# Binding a greasy patch among charges: a nanobody against a MoaD/ThiS family protein

How can a binder cover exposed hydrophobic side chains without stranding the charges beside them? That is the problem at this site on a bacterial MoaD/ThiS family protein, where a leucine-rich helix lies alongside a strand, bordered by lysine, arginine and glutamates. All structures and binding changes here are computed, not measured in the lab.

Target: MVTVKIIFRGELTRWAGRREVEAELPTGSTIQALGKKLALLCGDSFAKHALTKAGSFQPHVAVFADGVHIGRLNGTQTVLTDGKVELMLLPTYEGG

Starting nanobody: QVQLVESGGGLVQAGGSLRLSCAASGYTLSTYNMGWFRQAPGKEREGVAAMDSDDTFRLYADSVKGRFTISRDKGKNTVYLQMDSLKPEDTATYYCAAPGSLFNPSPDTQWGQGTQVTVSS

Predicted complex (target, then binder):
């Protein structure tokens, strides 16, 4: 299992209902797989605003793994292999 | 007809442990995401722990991380919440529910009576 601390920034905090949560999931899971599970467990409001229908993160949602934007890694196919990872979700546009 | 019955609450000293049980009738737990919620008097109900239907993903509120563990026994059709290192702030009525978000339960959520946990110091 890998432990992921998930930090929601900006308006994502409101949609998730919380500033942060801690997730446990199998080692080797991808960030995409984590996003799909968040949709199931954080609810429709979060999923609608943060994810596409395919389960990927919306284009305006930046995702950082231990401070590194996932675009510099393998995007949503980036694999979670450490015992603990910090994931920050940040909207990249102003709400409005 | 679906029924969820919470049990295992009680009065415990700070630092103590309790294990809550959630027995299901009317559906098979292996097909649902399950969650534990709590509500203290005068406060909104909050999610504390959740797990997916195939038992591969668990989610915890930051306030209970490292202290609470959600699990299930598919043979007994029961979900558990192991609560360790209890604090007075954990005092609340605890509810289990299927399938709802940890933070935004479905409007169709059917809440039981819950089980009272009181942590004294």
């Amino acid at each position: 299992m890998v432990t992921v601390k998930i930090i929601f920034r900006g308006e994502l905090t409101r949609w998730a209902g919380r500033r942060e949560v801690e997730a446990e999931l199998p080692t080797g899971s991808t960030i995409q797989a984590l996003g799909k599970k968040l949709a199931l467990l954080c609810g429709d409001s979060f999923a609608k605003h943060a994810l596409t229908k395919a389960g990927s993160f919306q284009p305006h949602v930046a995702v950082f793994a231990d401070g590194v934007h996932i675009g510099r890694l393998n995007g949503t196919q980036t694999v979670l292999t450490d015992g603990k990872v910090e994931l920050m979700l940040l909207p990249t546009y102003e709400g409005g | 007809q679906v029924q969820l019955v919470e049990s295992g609450g009680g009065l415990v000293q700070a630092g103590g442990s309790l294990r809550l049980s959630c027995a299901a009738s009317g559906y098979t737990l292996s097909t649902y995401n399950m969650g534990w919620f709590r509500q203290a008097p005068g406060k909104e109900r909050e999610g504390v722990a959740a797990m997916d239907s195939d038992d591969t993903f668990r989610l915890y509120a930051d306030s209970v991380k490292g202290r609470f563990t959600i699990s299930r026994d598919k043979g007994k059709n029961t979900v558990y919440l192991q609560m360790d290192s209890l604090k007075p702030e954990d005092t609340a009525t605890y509810y289990c529910a299927a399938p709802g978000s940890l933070f935004n339960p479905s409007p169709d959520t059917q809440w039981g009576q819950g089980t009272q946990v009181t942590v004294s110091s």

Numbering is sequential along each chain. Initially, the binder's CDR2 covers target K37 and L41, binder R58 and Y60 pair backbones with target E24 and E22, and CDR3 meets the helix end at target C42. Each variant changes the incumbent, the best binder so far.

## 1. Position 102

The change is L to F at position 102, whose backbone hydrogen-bonds to target L41. Predicted binding strength grows, and this variant becomes the incumbent. F102 keeps that bond and reaches target R18 and V21, suggesting that the ring covers surface leucine misses.

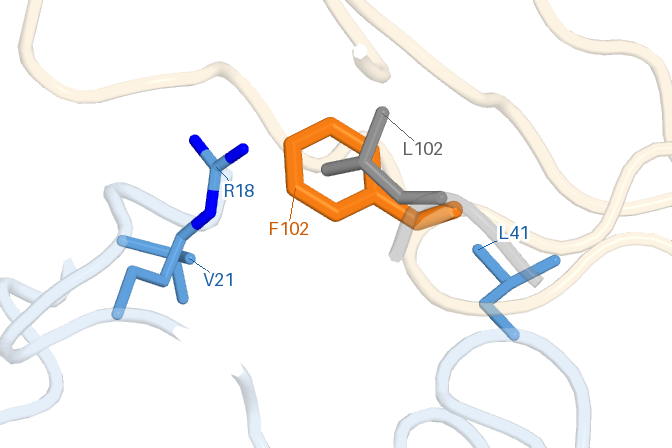
L (gray) to F (orange) at position 102, with target R18, V21 and L41 (blue). These views use one predicted model apiece and draw its polar contacts as dashes; the discussion ignores those that don't recur across predictions.

## 2. Positions 52, 59 and 103

The changes are D to Q at position 52, L to Y at 59 and F to L at 103. D52 forms a salt bridge with target K37, L59 touches target A23, L38 and L41, and F103 nestles among target F8, A16, R18, V21 and C42. The prediction flags a possible large affinity loss. No reliable pose emerges to explain it.

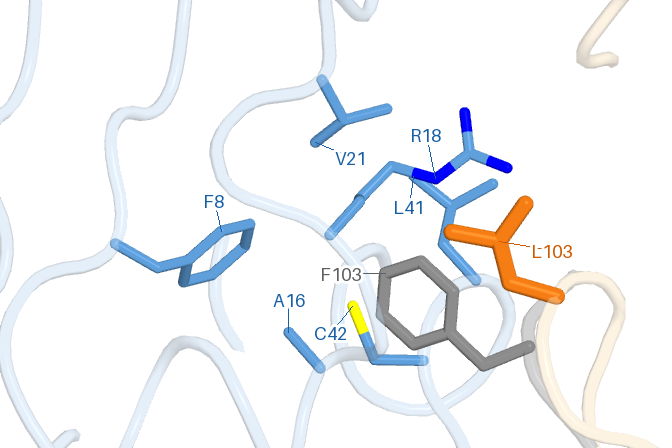
F to L at position 103, with target F8, A16, V21 and C42.

## 3. Positions 57, 58 and 59

This variant takes F to Q at position 57, R to S at 58 and L to I at 59. F57 and L59 share target A23, L38 and L41, while R58 pairs with the strand. Modelling places it far below the incumbent. The binder docks differently, with all three residues meeting target K37, perhaps because glutamine cannot replace a hydrophobic anchor.

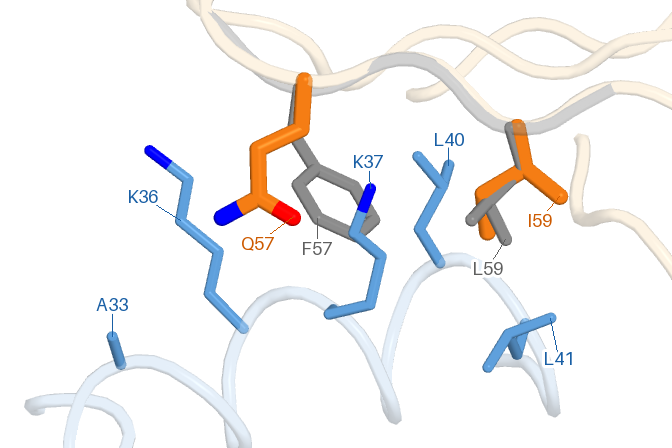
F to Q at 57 and L to I at 59 near target K37, L40 and L41, with the old binder laid onto the new pose.

## 4. Position 102

The change is F to M at position 102, which rests against target R18 and V21. Predicted binding strength shrinks sharply. The binder slips, M102 bonds to the backbone of target L40 instead of L41, and the salt bridges to target K37 break. Since leucine also supports the original pose, methionine's flexibility may be responsible.

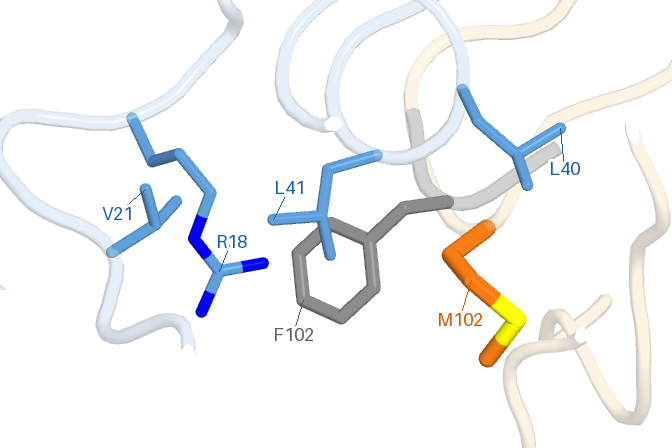
F to M at position 102, with target R18, V21, L40 and L41.

## 5. Positions 58, 59 and 103

R to K at position 58, L to I at 59 and F to L at 103 alter residues touching target E24, L41 and C42, respectively. A possible large affinity loss is predicted. The pose is uncertain, leaving the cause unresolved.

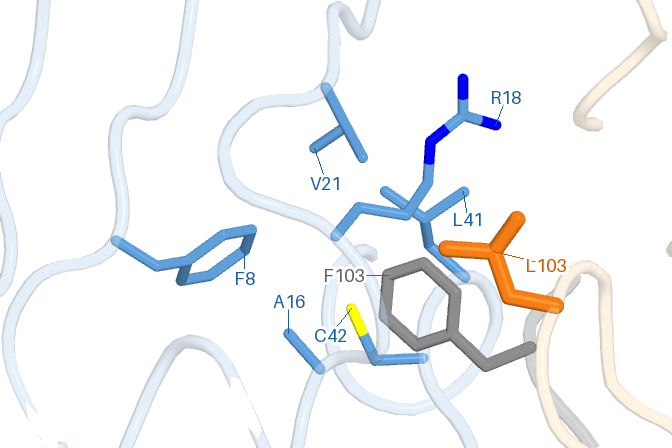
F to L at position 103, with target A16, R18, V21 and C42.

## 6. Position 100

The change is G to R at position 100, which only grazes target L41. The prediction puts it far below the incumbent, without a dependable pose. Arginine's broad charged tip may fit poorly here.

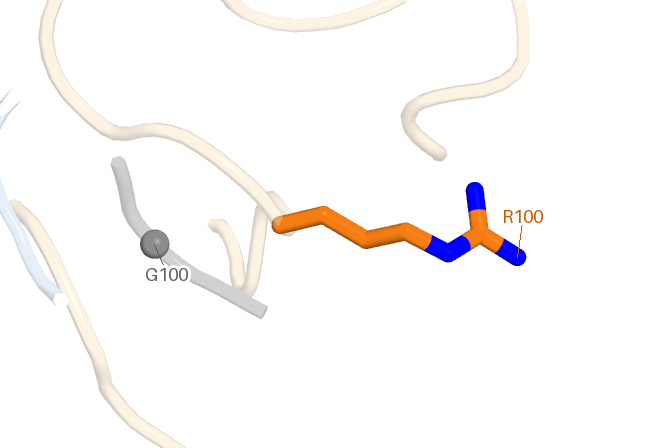
G to R at position 100, laid onto the earlier pose, with no target residue close enough to draw.

## 7. Positions 52, 57 and 101

The changes are D to E at position 52, F to Y at 57 and S to N at 101. D52 pairs with target K37, F57 spans the target's strand and helix, and S101 brushes the helix end. Expected binding strength shrinks greatly. No pose is trustworthy, so a cost for burying tyrosine's hydroxyl remains a guess.

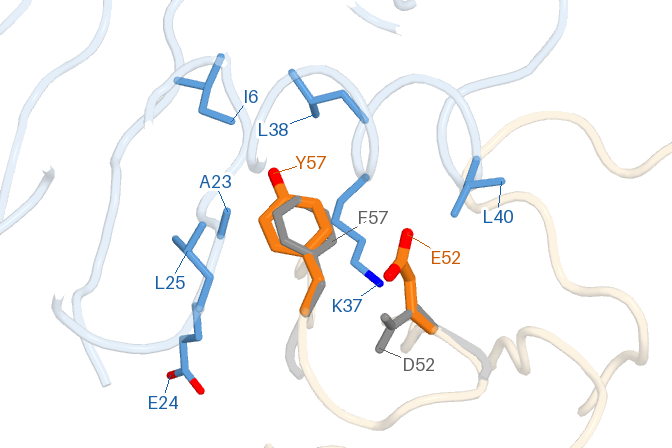
F to Y at 57 and D to E at 52, laid onto the earlier pose near target L25, K37 and L38.

## 8. Position 103

F to M at position 103 replaces the ring among target F8, A16, R18, V21 and C42. The prediction suggests little change in affinity, and the incumbent stays. M103 touches target A16, G17 and C42, so a flexible hydrophobic chain apparently suffices.

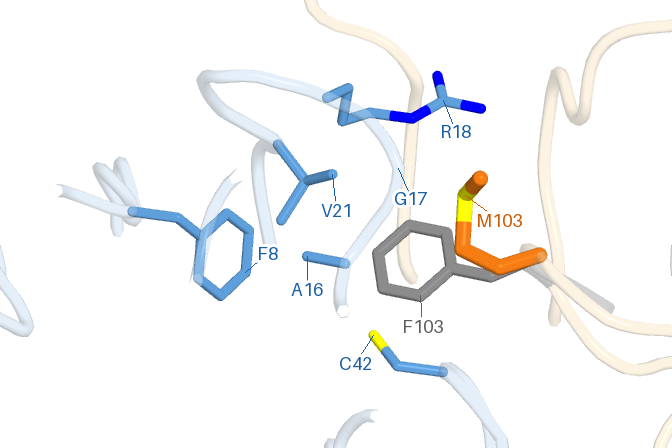
F to M at position 103, with target A16, G17 and C42.

## 9. Positions 59, 101 and 103

This variant takes L to Q at position 59, S to Y at 101 and F to L at 103. L59 and F103 cover hydrophobic target surface, while S101 skims the helix end. Modelling ranks it far below the incumbent. No convincing pose forms; polar glutamine beside the target's leucines could contribute.

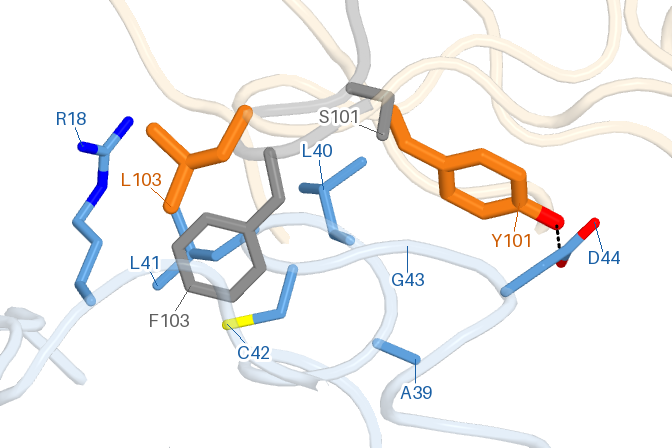
F to L at 103 and S to Y at 101, with target R18, L41, C42 and G43.

## 10. Position 103

F to W at position 103 enlarges the ring lying between target A16 and C42. Predicted binding strength persists, and the incumbent stays. W103 touches target A16, V21 and C42, suggesting that extra bulk is accommodated but unrewarded.

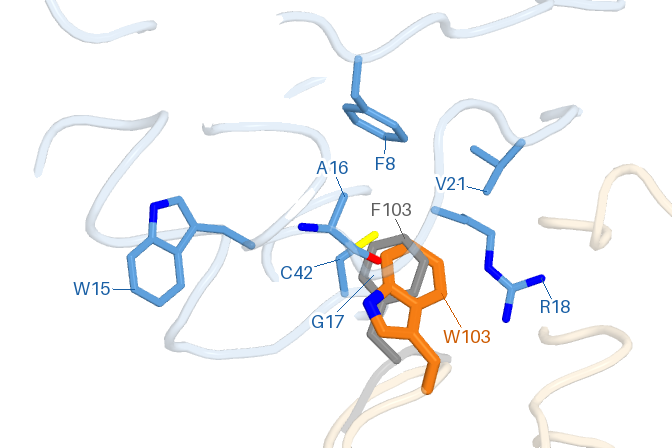
F to W at position 103, with target A16, V21 and C42.

## 11. Position 103

F to Y at position 103 adds a hydroxyl to the ring touching target F8 and A16. The prediction flags a possible large affinity loss. Y103 leaves both for a position against target R18, V21 and L41, and the shifted binder loses its salt bridges to target K37. Because tryptophan fits, the hydroxyl is a likelier cause than bulk.

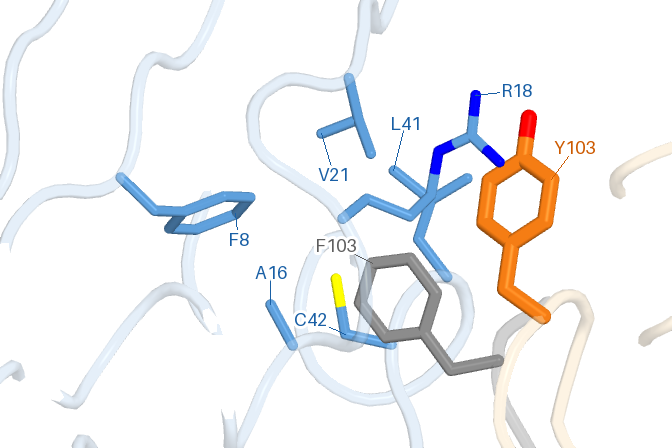
F to Y at position 103, with target F8, A16, R18 and L41.

## 12. Positions 50, 52 and 103

The changes are A to G at position 50, D to N at 52 and F to I at 103. A50 grazes target L41, D52 pairs with target K37, and F103 reaches target F8. The computed ranking is far below the incumbent. G50 still grazes target L41, N52 meets it too, and I103 retains only target A16 and C42. Thinner packing and the missing salt bridge may both matter.

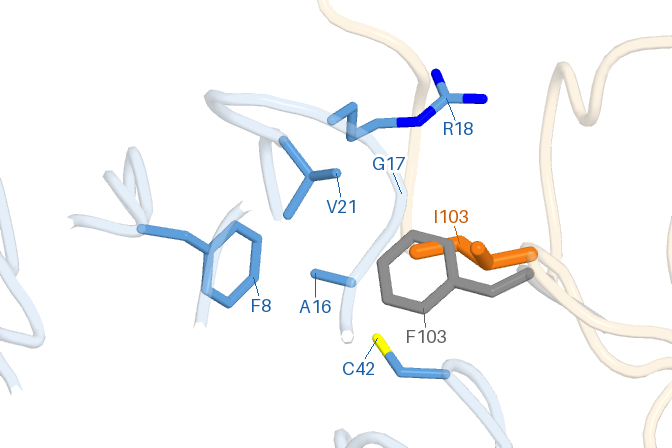
F to I at position 103, with target F8, A16 and C42.

## 13. Positions 52, 100 and 106

This variant takes D to I at position 52, G to K at 100 and S to D at 106. D52 pairs with target K37, G100 brushes target L41, and S106 has no lasting contact. Predicted binding strength grows, and all three changes carry forward.

I52 lies against target K37, L40 and L41, while K100 only skims the helix end and D106 stays clear. Binder T56 gains a hydrogen bond to target K37, and binder R58 a salt bridge to target E24. Covering leucines may outweigh the lost charge pairing with target K37, although no change is isolated.

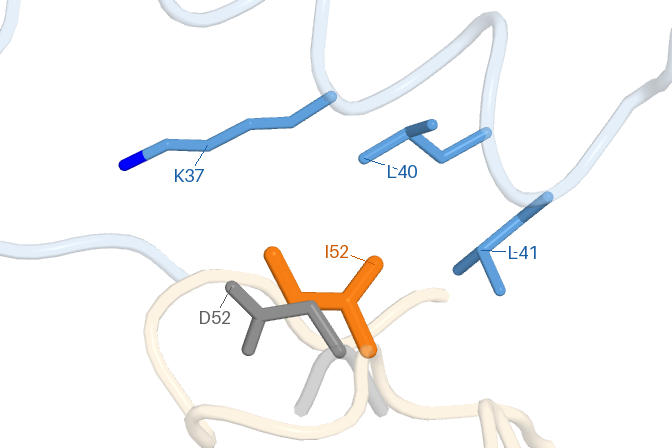
D to I at position 52, with target K37, L40 and L41.

## 14. Positions 55, 59 and 109

The changes are D to G at position 55, L to I at 59 and T to Y at 109. D55 grazes target M1, L59 touches target V21, A23, L38 and L41, and T109 has no stable contact. The prediction flags a possible affinity gain, making this the incumbent.

I59 keeps target A23 and L41, and neither G55 nor Y109 steadily engages the target. Binder F103 regains target F8 and C42, adding a backbone hydrogen bond to the latter. Better seating of CDR3 may explain the shared gain.

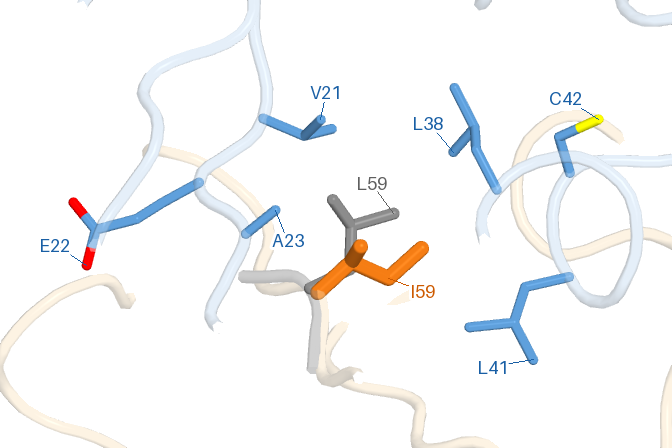
L to I at position 59, with target V21, A23, L38 and L41.

## 15. Positions 57, 101 and 102

This variant takes F to L at position 57, S to N at 101 and F to W at 102. F57 touches target A23, L25, K37, L38 and L41, S101 skims the helix end, and F102 meets target R18. Modelling places it below the incumbent. N101 hydrogen-bonds to target C42, but L57 loses target A23 and L41, and W102 rests on target L41 instead of R18. Lost packing plausibly outweighs new polar contacts.

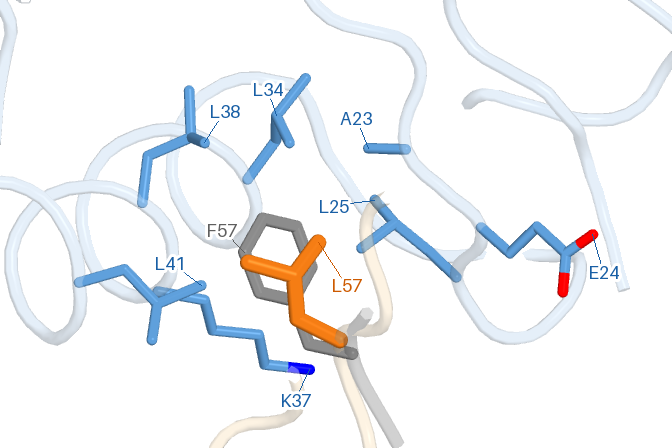
F to L at position 57, with target A23, L25, L38 and L41.

## 16. Position 56

The change is T to G at position 56, which touches target P26 and hydrogen-bonds to target K37. Predicted binding strength shrinks sharply. G56 scarcely reaches either, and probably loosens the loop as well.

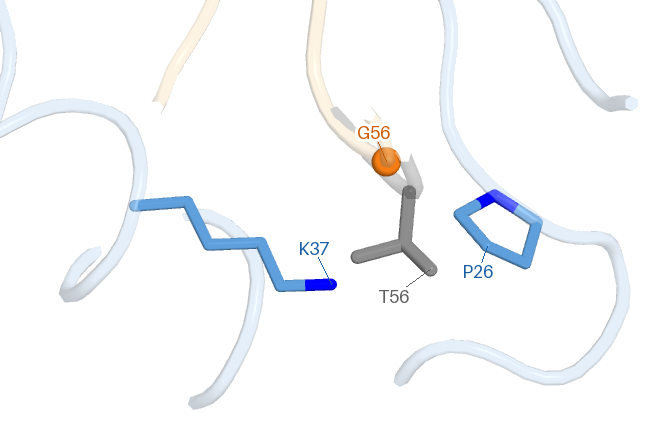
T to G at position 56, with target P26 and K37.

## 17. Positions 56, 58 and 103

T to P at position 56, R to F at 58 and F to L at 103 replace residues hydrogen-bonded to target K37, E24 and C42, respectively. A possible large affinity loss is predicted. Without a reliable pose, contacts cannot explain it.

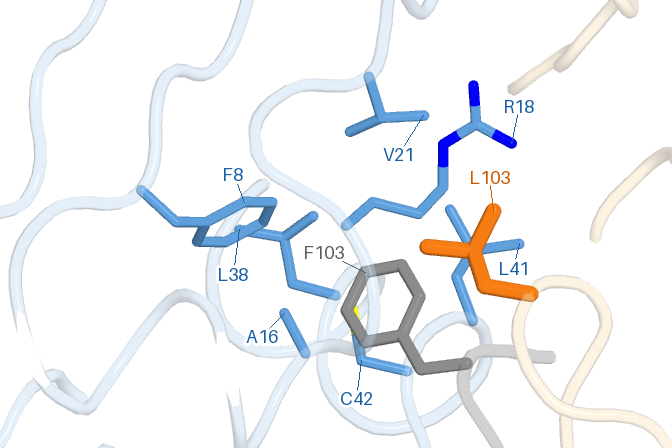
F to L at position 103, with target F8, A16, V21 and C42.

## 18. Positions 52, 59 and 100

I to D at position 52, I to L at 59 and K to G at 100 restore starting residues. Both isoleucines touch target L41, and K100 now pairs backbones with target G43. The prediction puts this variant far below the incumbent. D52 recovers its salt bridge and L59 reaches target L38, but binder positions 56, 100 and 103 lose their hydrogen bonds. The replaced residues seem collectively to help seat both loops.

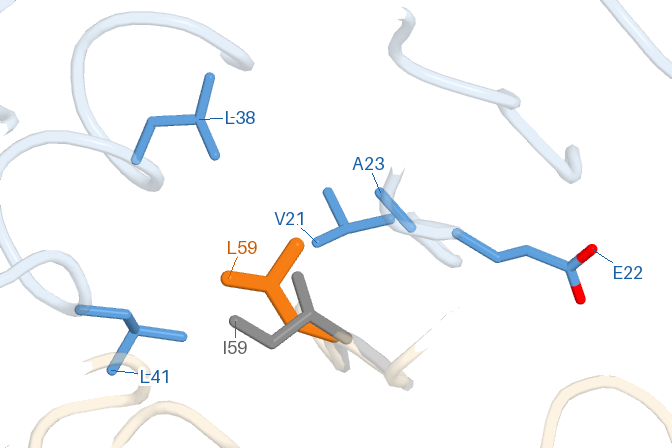
I to L at position 59, with target A23, L38 and L41.

## What this target wants

The best design is variant 14, predicted to bind far better than the start. It carries I52, G55, I59, K100, F102, D106 and Y109.

Final nanobody: QVQLVESGGGLVQAGGSLRLSCAASGYTLSTYNMGWFRQAPGKEREGVAAMISDGTFRIYADSVKGRFTISRDKGKNTVYLQMDSLKPEDTATYYCAAPKSFFNPDPDYQWGQGTQVTVSS

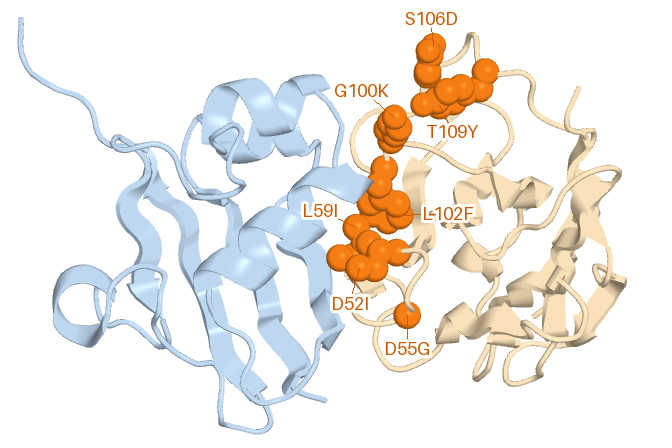
The final complex, with the target pale blue, the binder pale orange and changed side chains as orange spheres.

The predictions favor hydrophobic cover around target L41 from binder I52, F57 and I59, with polar T56 meeting target K37. A salt bridge to that lysine appears dispensable. Backbone hydrogen bonds hold binder R58 and Y60 to the strand, and K100, F102 and F103 to the helix end. The support for I52, I59 and K100 comes only from combined changes.

In CDR3, the predictions favor phenylalanine at 102 and a sizeable hydrophobic residue at 103, whether phenylalanine, methionine or tryptophan. They disfavor glycine at 56, arginine at 100, methionine at 102 and tyrosine at 103. Replacing F57, or placing leucine or isoleucine at 103, also looks risky, though neither is tested alone.